Tuning a nanobody against a bacterial DUF433 protein

Our target was a bacterial DUF433 domain-containing protein, possibly a single domain of it: MKSTELEETNSIIQIDSEIMGGTPCFRGTRVPIQNLFDFLEADEPLSEFLDAFPTVSRKQAVSVIRIAEKSIIEMAV

Our starting nanobody, numbered sequentially along the chain, was: QVQLVESGGGLVQAGGSLRLSCAASGFTSSNIVIGWYRQAPGKEREFVAAITWGGGSTYYADSVKGRFTISRDNAKNTVYLQMNSLKPEDTAVYYCAVGIILFLRNPEYYPYWGQGTQVTVSS

Co-folded model of the target and the binder:
Amino acid sequence: MKSTELEETNSIIQIDSEIMGGTPCFRGTRVPIQNLFDFLEADEPLSEFLDAFPTVSRKQAVSVIRIAEKSIIEMAV
Amino acid sequence: QVQLVESGGGLVQAGGSLRLSCAASGFTSSNIVIGWYRQAPGKEREFVAAITWGGGSTYYADSVKGRFTISRDNAKNTVYLQMNSLKPEDTAVYYCAVGIILFLRNPEYYPYWGQGTQVTVSS
């Protein structure tokens, strides 16, 4: 198992029961990871998400997209 | 392919204990979580607990904190849910599921589910 992947994930997301009921959020913010994906699913560009949630950096958002992609691809054979 | 097999359900009196097991195989990612969900008759599935596969971090619903413990046996690829101080309200079918950490409390983002194991708590 690649523990480096989990360490990278934890540096970008935060899961804290006192923040949004334990919903995964961008670290350092109260912005749920789900909000990024809600925007993308609604055919909104990344720039609109970043404008709406200025506490989230482009680097954090792109990192989360990469983590999601890798996790899905590597989940099953 | 991902396979999940739950066991350990049964009938127990209120105040009692049960330990559920989830034998999990067929996945390779370190960013996955194994979650327990439960569904009582007439209700939607609700989050119970989750453990990250790589680091073993644990997360619980407020309704079970202090009573339930999720753990993993590294040698057997098995996740356990130790349920203590059981209440009639804990009666449900308990499901083991695999998802990704980004959406650990959202059952829509768990693509793989076990068959479920019945837990019945009598008063």

All the structures and binding effects here were predicted by computer, and none was measured in a laboratory.

Let us begin in the nanobody's CDR3, with L102F. The leucine sat among the target's I13, I33, V64, I67 and A68, an entirely hydrophobic set of neighbours. The mutant was a far poorer predicted binder than its parent, the starting design, and the complex could no longer be modelled with confidence. Phenylalanine is hydrophobic too, so the likely trouble was shape: a flat, rigid ring may not fit a pocket that suits a branched chain.

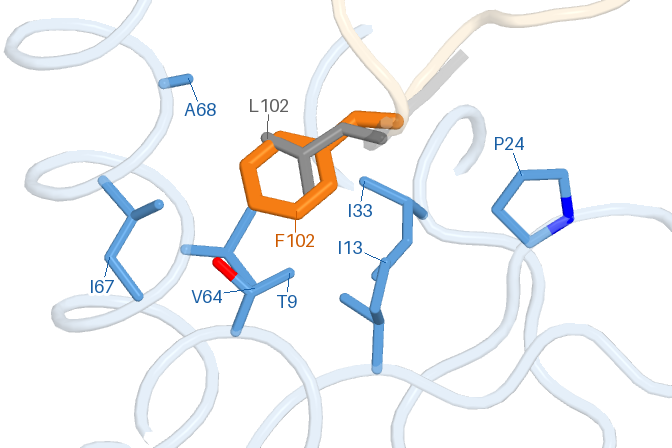
L102F is shown with the old side chain in gray, the new one in orange and target residues, including I13, I33, V64, I67 and A68, in blue. In every panel, a dashed line is a polar contact in that particular model; a bond that most other predictions lack is treated as absent in the text.

The second trial was G99S, in the same loop, where the glycine just grazed the target's M75. Predicted binding was greatly reduced, and no reliable arrangement of the two proteins emerged. So faint a contact hardly explains that. Perhaps the loop needed glycine's backbone freedom, or had no space for a side chain here.

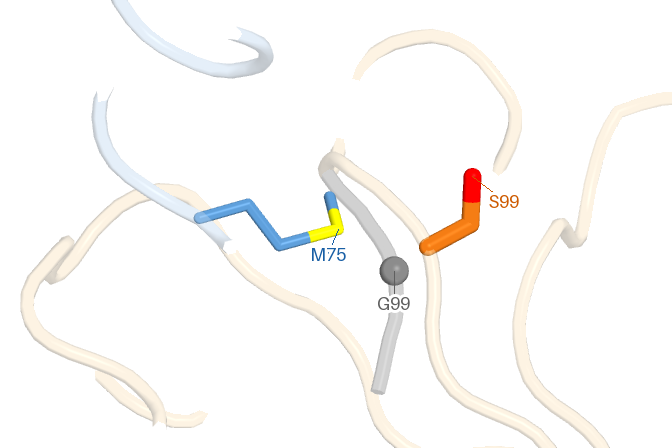
G99S is shown beside the target's M75.

G99L put a larger, hydrophobic residue at that same point of light contact with the target's M75. This mutation was predicted to weaken binding sharply, again leaving the placement uncertain. With a small polar side chain and a greasy one faring alike, glycine itself seemed to be what mattered.

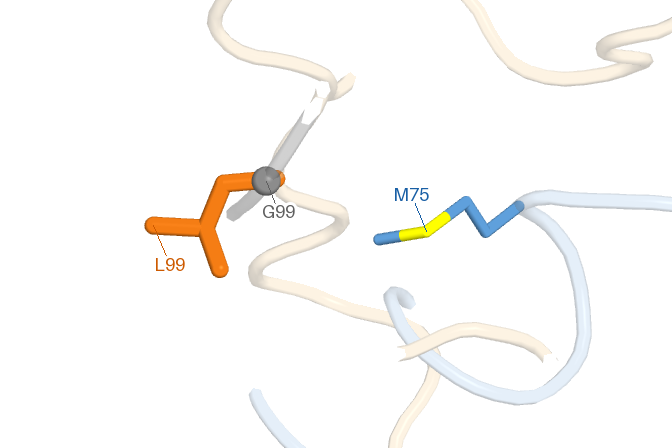
G99L is overlaid on the parent's pose near the target's M75.

Now to CDR2 and Y59D. The tyrosine rested against the target's I15. The result was a poorer predicted binder, with no dependable pose from which to read new contacts. Aspartate is short and charged, and probably could not replace the broad ring as a cover for isoleucine.

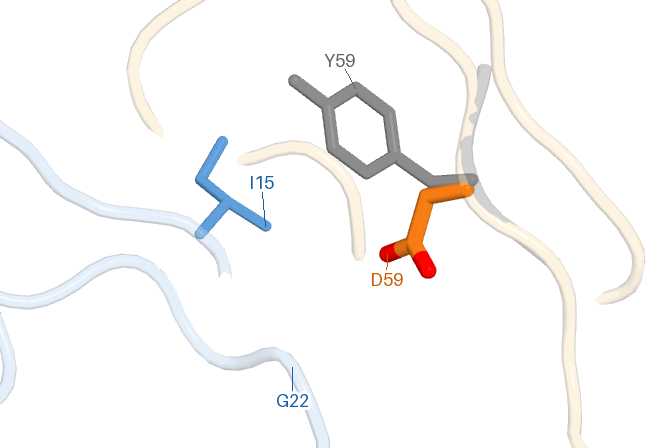
Y59D is overlaid on the parent's pose with the target's I15 and G22.

The fifth trial, L102E, returned to the leucine surrounded by the target's I13, I33, V64, I67 and A68. Predicted binding fell steeply, and the model could not settle on a complex. Burying a carboxylate means stripping away its water, and these hydrocarbon side chains presumably offered nothing in return.

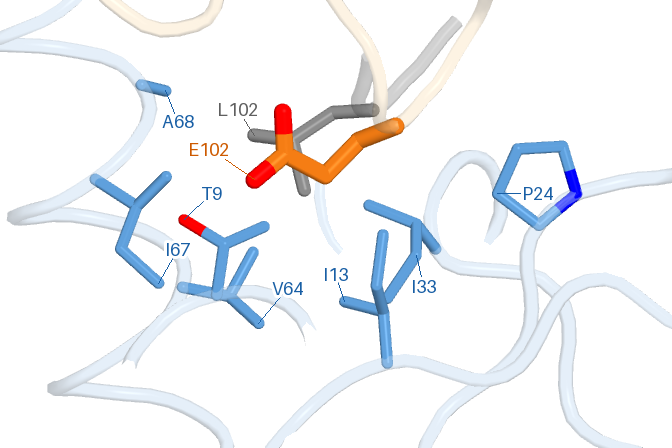
L102E is overlaid on the parent's pose among the target's I13, I33, V64, I67 and A68.

Y59H exchanged the tyrosine lying on the target's I15 for another aromatic residue. This gave a much poorer predicted binder, whose position on the target was unclear. Histidine is smaller and more polar, so both replacements suggested a need for tyrosine's wide nonpolar face. The contacts did not tell us why histidine cost more than aspartate.

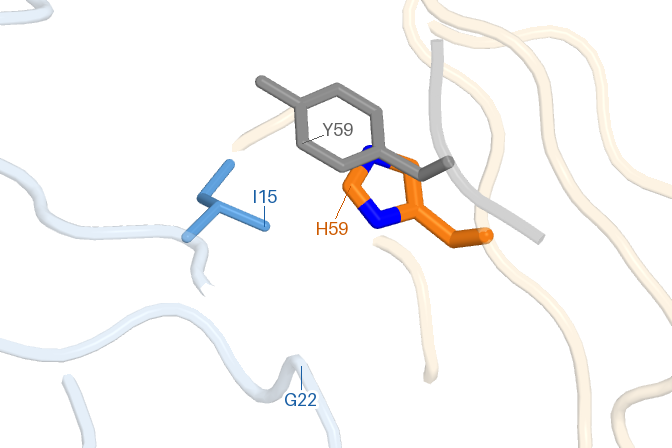
Y59H is shown with the target's I15 and G22.

Next came V98P, at the start of CDR3, where the valine packed against the target's M75. Binding was predicted to be far weaker, and there was no trustworthy pose. Proline restricts the backbone and lacks an amide hydrogen, so it may have distorted the base of the loop as well as removing valine's contact.

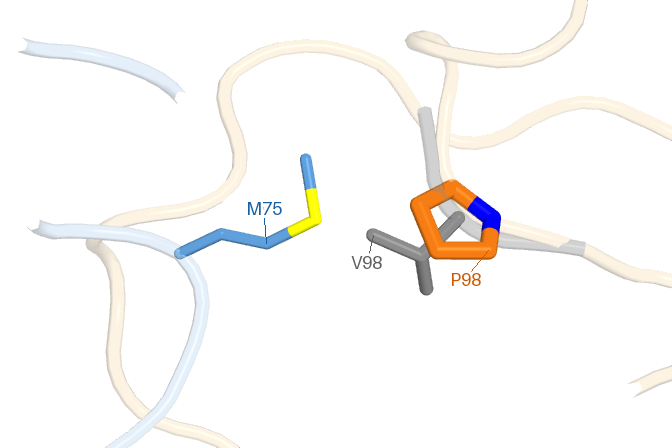
V98P is overlaid on the parent's pose next to the target's M75.

In CDR1 we come to N31F. The asparagine leaned on the target's E5 and hydrogen-bonded to its T9. Predicted binding was heavily reduced, with no convincing model of the complex. Phenylalanine cannot make that side-chain hydrogen bond, and its bulk was probably awkward in this polar spot.

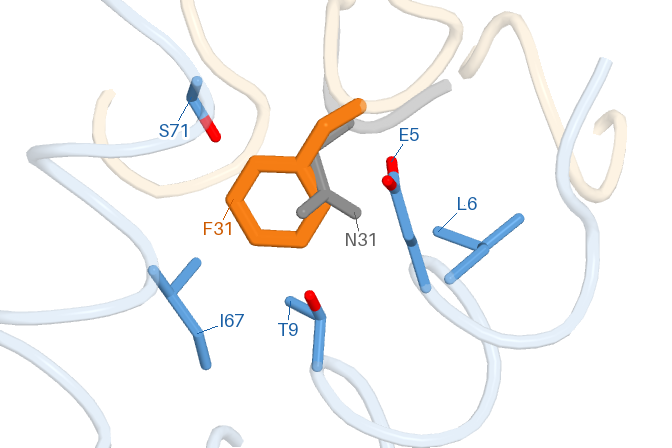
N31F is overlaid on the parent's pose with the target's E5, L6, T9, I67 and S71.

The ninth trial, Y109F, removed a single hydroxyl from CDR3. The tyrosine packed on the target's Q34 and formed hydrogen bonds with Q34 and E41. The mutant was a far better predicted binder, and it became the parent.

The new ring still lay on Q34, but without those hydrogen bonds. Elsewhere, the nanobody's S29 and N31 gained hydrogen bonds to the target's E5, while its V2 left the target's A76 and its T28 lost a bond to the backbone of the target's E74. The hydroxyl's bonds may not have repaid the cost of taking it out of water, or the binder may have settled more comfortably without them. Notice that a hydrogen bond in a model need not be an asset.

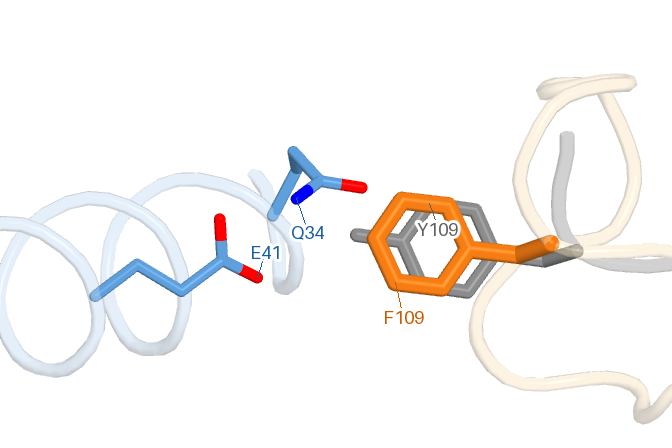
Y109F is shown with the target's Q34 and E41.

On this new parent, G55A added a methyl group in CDR2, where the glycine only brushed the target's L6. Predicted binding was strongly reduced. The alanine did pack on L6, and the nanobody's I100 and F103 gained contact with the target's M75 and I33, respectively. But its S29 and S30 lost hydrogen bonds to the target's E5, and its N31 stopped packing there. One reading is that the methyl crowded the target's first helix in this parent, although the contacts could not establish a cause.

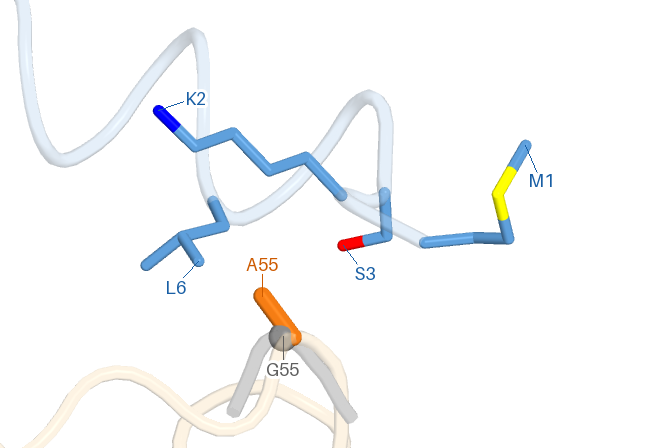
G55A is shown with the target's M1, K2, S3 and L6.

L102R placed a positive charge where the leucine met the target's I13, I33, V64, I67 and A68. The mutation was predicted to weaken binding severely, and the pose became unreliable. Arginine was probably both too long and too costly to bury. Neither sign of charge had suited this pocket.

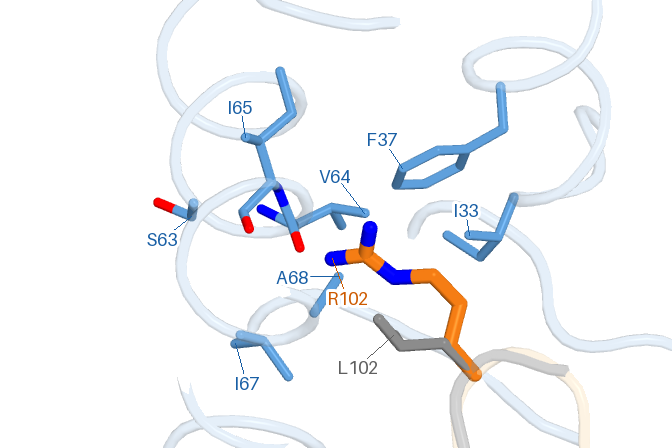
L102R is overlaid on the parent's pose with target residues including I33, F37, V64, I67 and A68.

The twelfth trial was S29R in CDR1. The serine hydrogen-bonded to the target's E5 and packed on its E74, so there was an acid on either hand. The arginine variant was a much poorer predicted binder and could not be placed with any certainty. Opposite charges attract, but a salt bridge also needs room and the proper geometry, which this position may not have offered a long side chain.

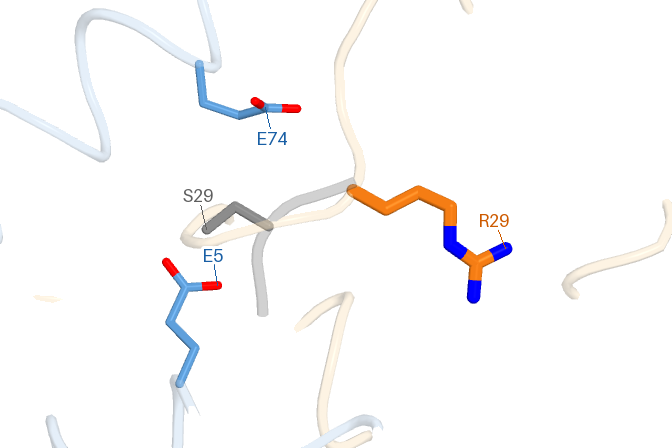
S29R is overlaid on the parent's pose with the target's E5 and E74.

Back in CDR3, F103I replaced the ring that lay against the target's Q34 and F37. Predicted binding dropped a long way, and no well-defined complex was found. Isoleucine is hydrophobic, but it branches close to the backbone and probably lacked the reach and flat surface to meet F37. Compare position 102, where an aliphatic residue did better than a ring: neighbouring positions can want different shapes.

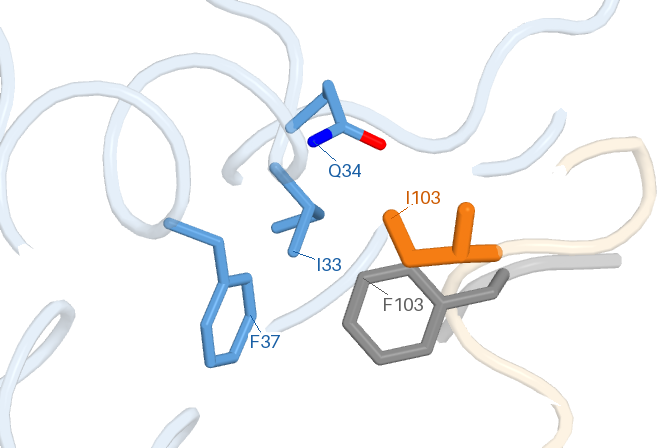
F103I is shown with the target's I33, Q34 and F37.

R105S shortened a CDR3 arginine that packed on the target's G22 and hydrogen-bonded to the backbone of G21 and G22. This was a far poorer predicted binder, and its orientation was left in doubt. A glycine-rich loop offers mainly backbone to hold, and arginine's long arm and hydrogen-bond donors suit that job. Serine most likely could not reach.

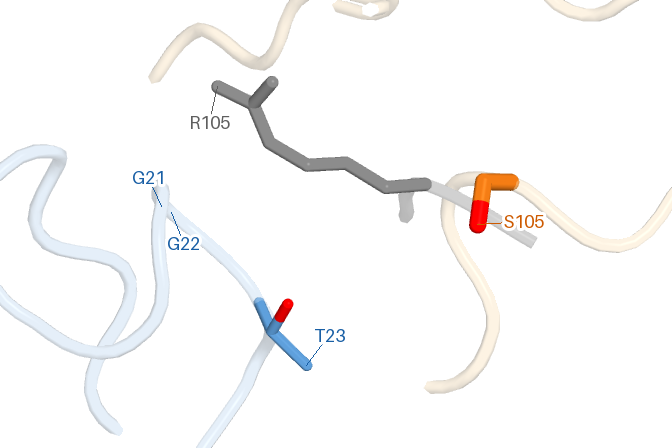
R105S is shown with the target's G21, G22 and T23.

With L102Y, a hydroxyl-bearing ring took the leucine's place among the target's I13, I33, V64, I67 and A68. Predicted binding was very much reduced, with no credible pose. Tyrosine combined the bulk of phenylalanine with a polar tip. Taken together, the substitutions here pointed to a snug pocket that tolerated neither rings nor charges.

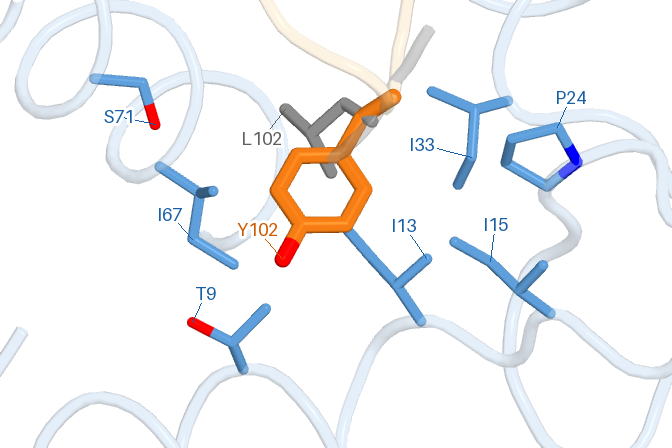
L102Y is shown with target residues including I13, I15, P24, I33 and I67.

The sixteenth trial, S29G, removed the CDR1 side chain from the residue that bonded to the target's E5 and rested on its E74. Predicted binding was improved, and this design took over as the parent. The glycine made only glancing contact with E74 and no bond to E5. The nanobody's S30 also lost a backbone hydrogen bond to E5, and its N31 no longer packed on that residue.

So the contacts did not account for the gain. Glycine may have relieved crowding or let the loop adopt an easier conformation, and either would fit the result with arginine.

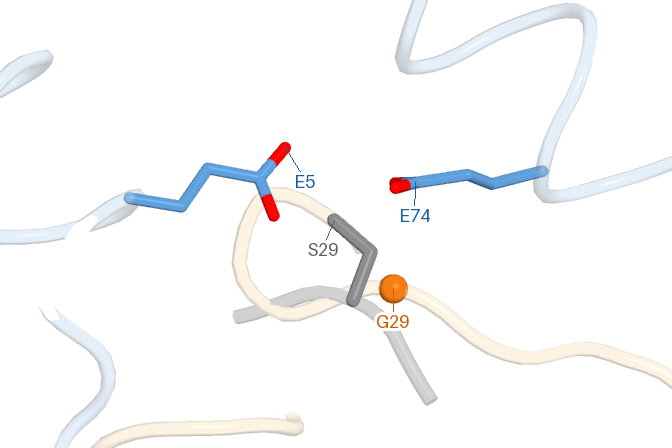
S29G is shown with the target's E5 and E74.

G55A was then tried on the parent carrying Y109F+S29G, in which the glycine lightly touched the target's K2 and L6. It was predicted to weaken binding considerably. The alanine again packed on L6. The nanobody's V2 gained contact with the target's A76, its F103 with I33, and its T28 made a backbone hydrogen bond with the target's M75. No losses appeared elsewhere, so broken bonds to E5 could not be the general explanation. Crowding at L6 or strain in the CDR2 turn remained possible.

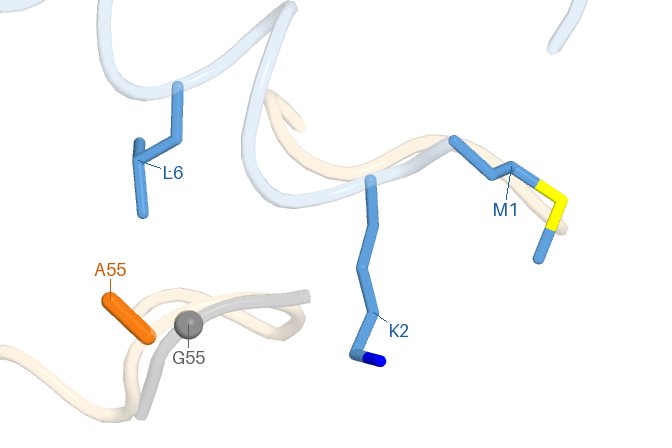
G55A is shown with the target's M1, K2 and L6.

T52W brought a large ring system into CDR2, where the threonine scarcely reached the target's L6. The mutant was a better predicted binder and was kept as the parent. Tryptophan packed on L6, T9 and N10 of the target. It probably filled space that threonine had left empty, laying its broad face along the helix.

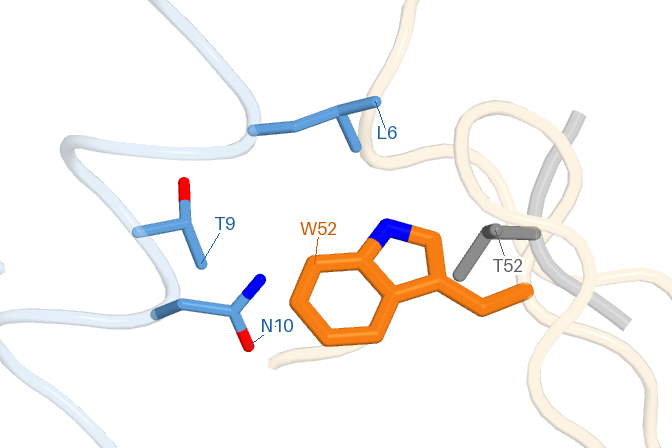
T52W is shown with the target's L6, T9 and N10.

The nineteenth trial made G55A with W52 in place, the glycine still just skimming the target's L6. Predicted binding was essentially unchanged, and the parent stayed as it was. This time the alanine only skimmed L6 as well, whereas in both earlier trials it had pressed against it. The tryptophan may have changed the spacing enough to leave room for a methyl. The effect of a mutation evidently depended on the design that carried it.

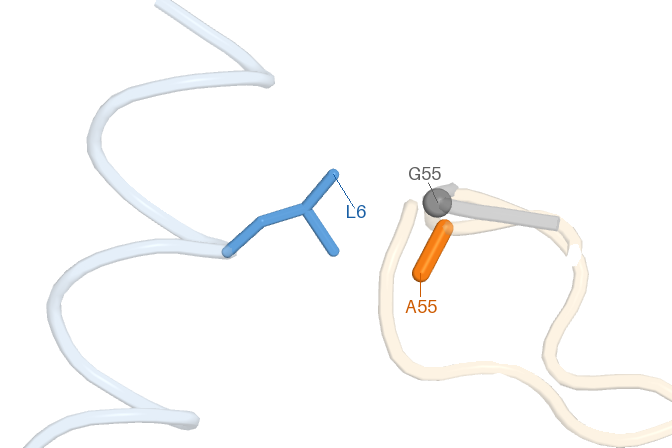
G55A is shown with the target's L6.

The best design overall carried Y109F+S29G+T52W. It was a far better predicted binder than the starting nanobody, and its interface was modelled with confidence.

Its sequence was: QVQLVESGGGLVQAGGSLRLSCAASGFTGSNIVIGWYRQAPGKEREFVAAIWWGGGSTYYADSVKGRFTISRDNAKNTVYLQMNSLKPEDTAVYYCAVGIILFLRNPEFYPYWGQGTQVTVSS

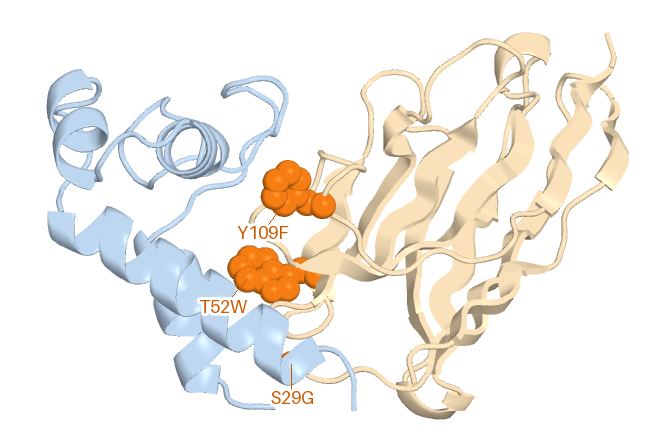
The whole final complex is shown with the target in pale blue, the binder in pale orange and the side chains that differ from the start as orange spheres.

So what does this target want from a binder? The predictions favor a hydrophobic CDR3 core, with leucine at 102 in the pocket formed by the target's I13, I33, V64, I67 and A68, and phenylalanine at 103 against its Q34 and F37. They favor arginine at 105 to hold the backbone of the target's G21 and G22, phenylalanine over tyrosine at 109 on its Q34, and valine at 98 on its M75, followed by glycine at 99. The nanobody's I32, I100, P111 and Y112 also packed on M75, its I101 and L104 on I15, and its N106 bonded to Q34, but none of these was mutated.

In the other loops, the predictions favor glycine at 29, a small hydrogen-bonding residue such as asparagine at 31 facing the target's T9, tryptophan at 52 across its L6, T9 and N10, and tyrosine at 59 over its I15. Glycine is the safer choice at 55, since alanine was tolerated only alongside W52 and brought no gain.

They argue against rings or charges at 102, proline at 98, side chains at 99, bulk at 29 or 31, and smaller replacements at 59, 103 and 105. Above all, they favor fit over extra contacts: the mutations kept at 109 and 29 each gave up hydrogen bonding, and each improved predicted binding.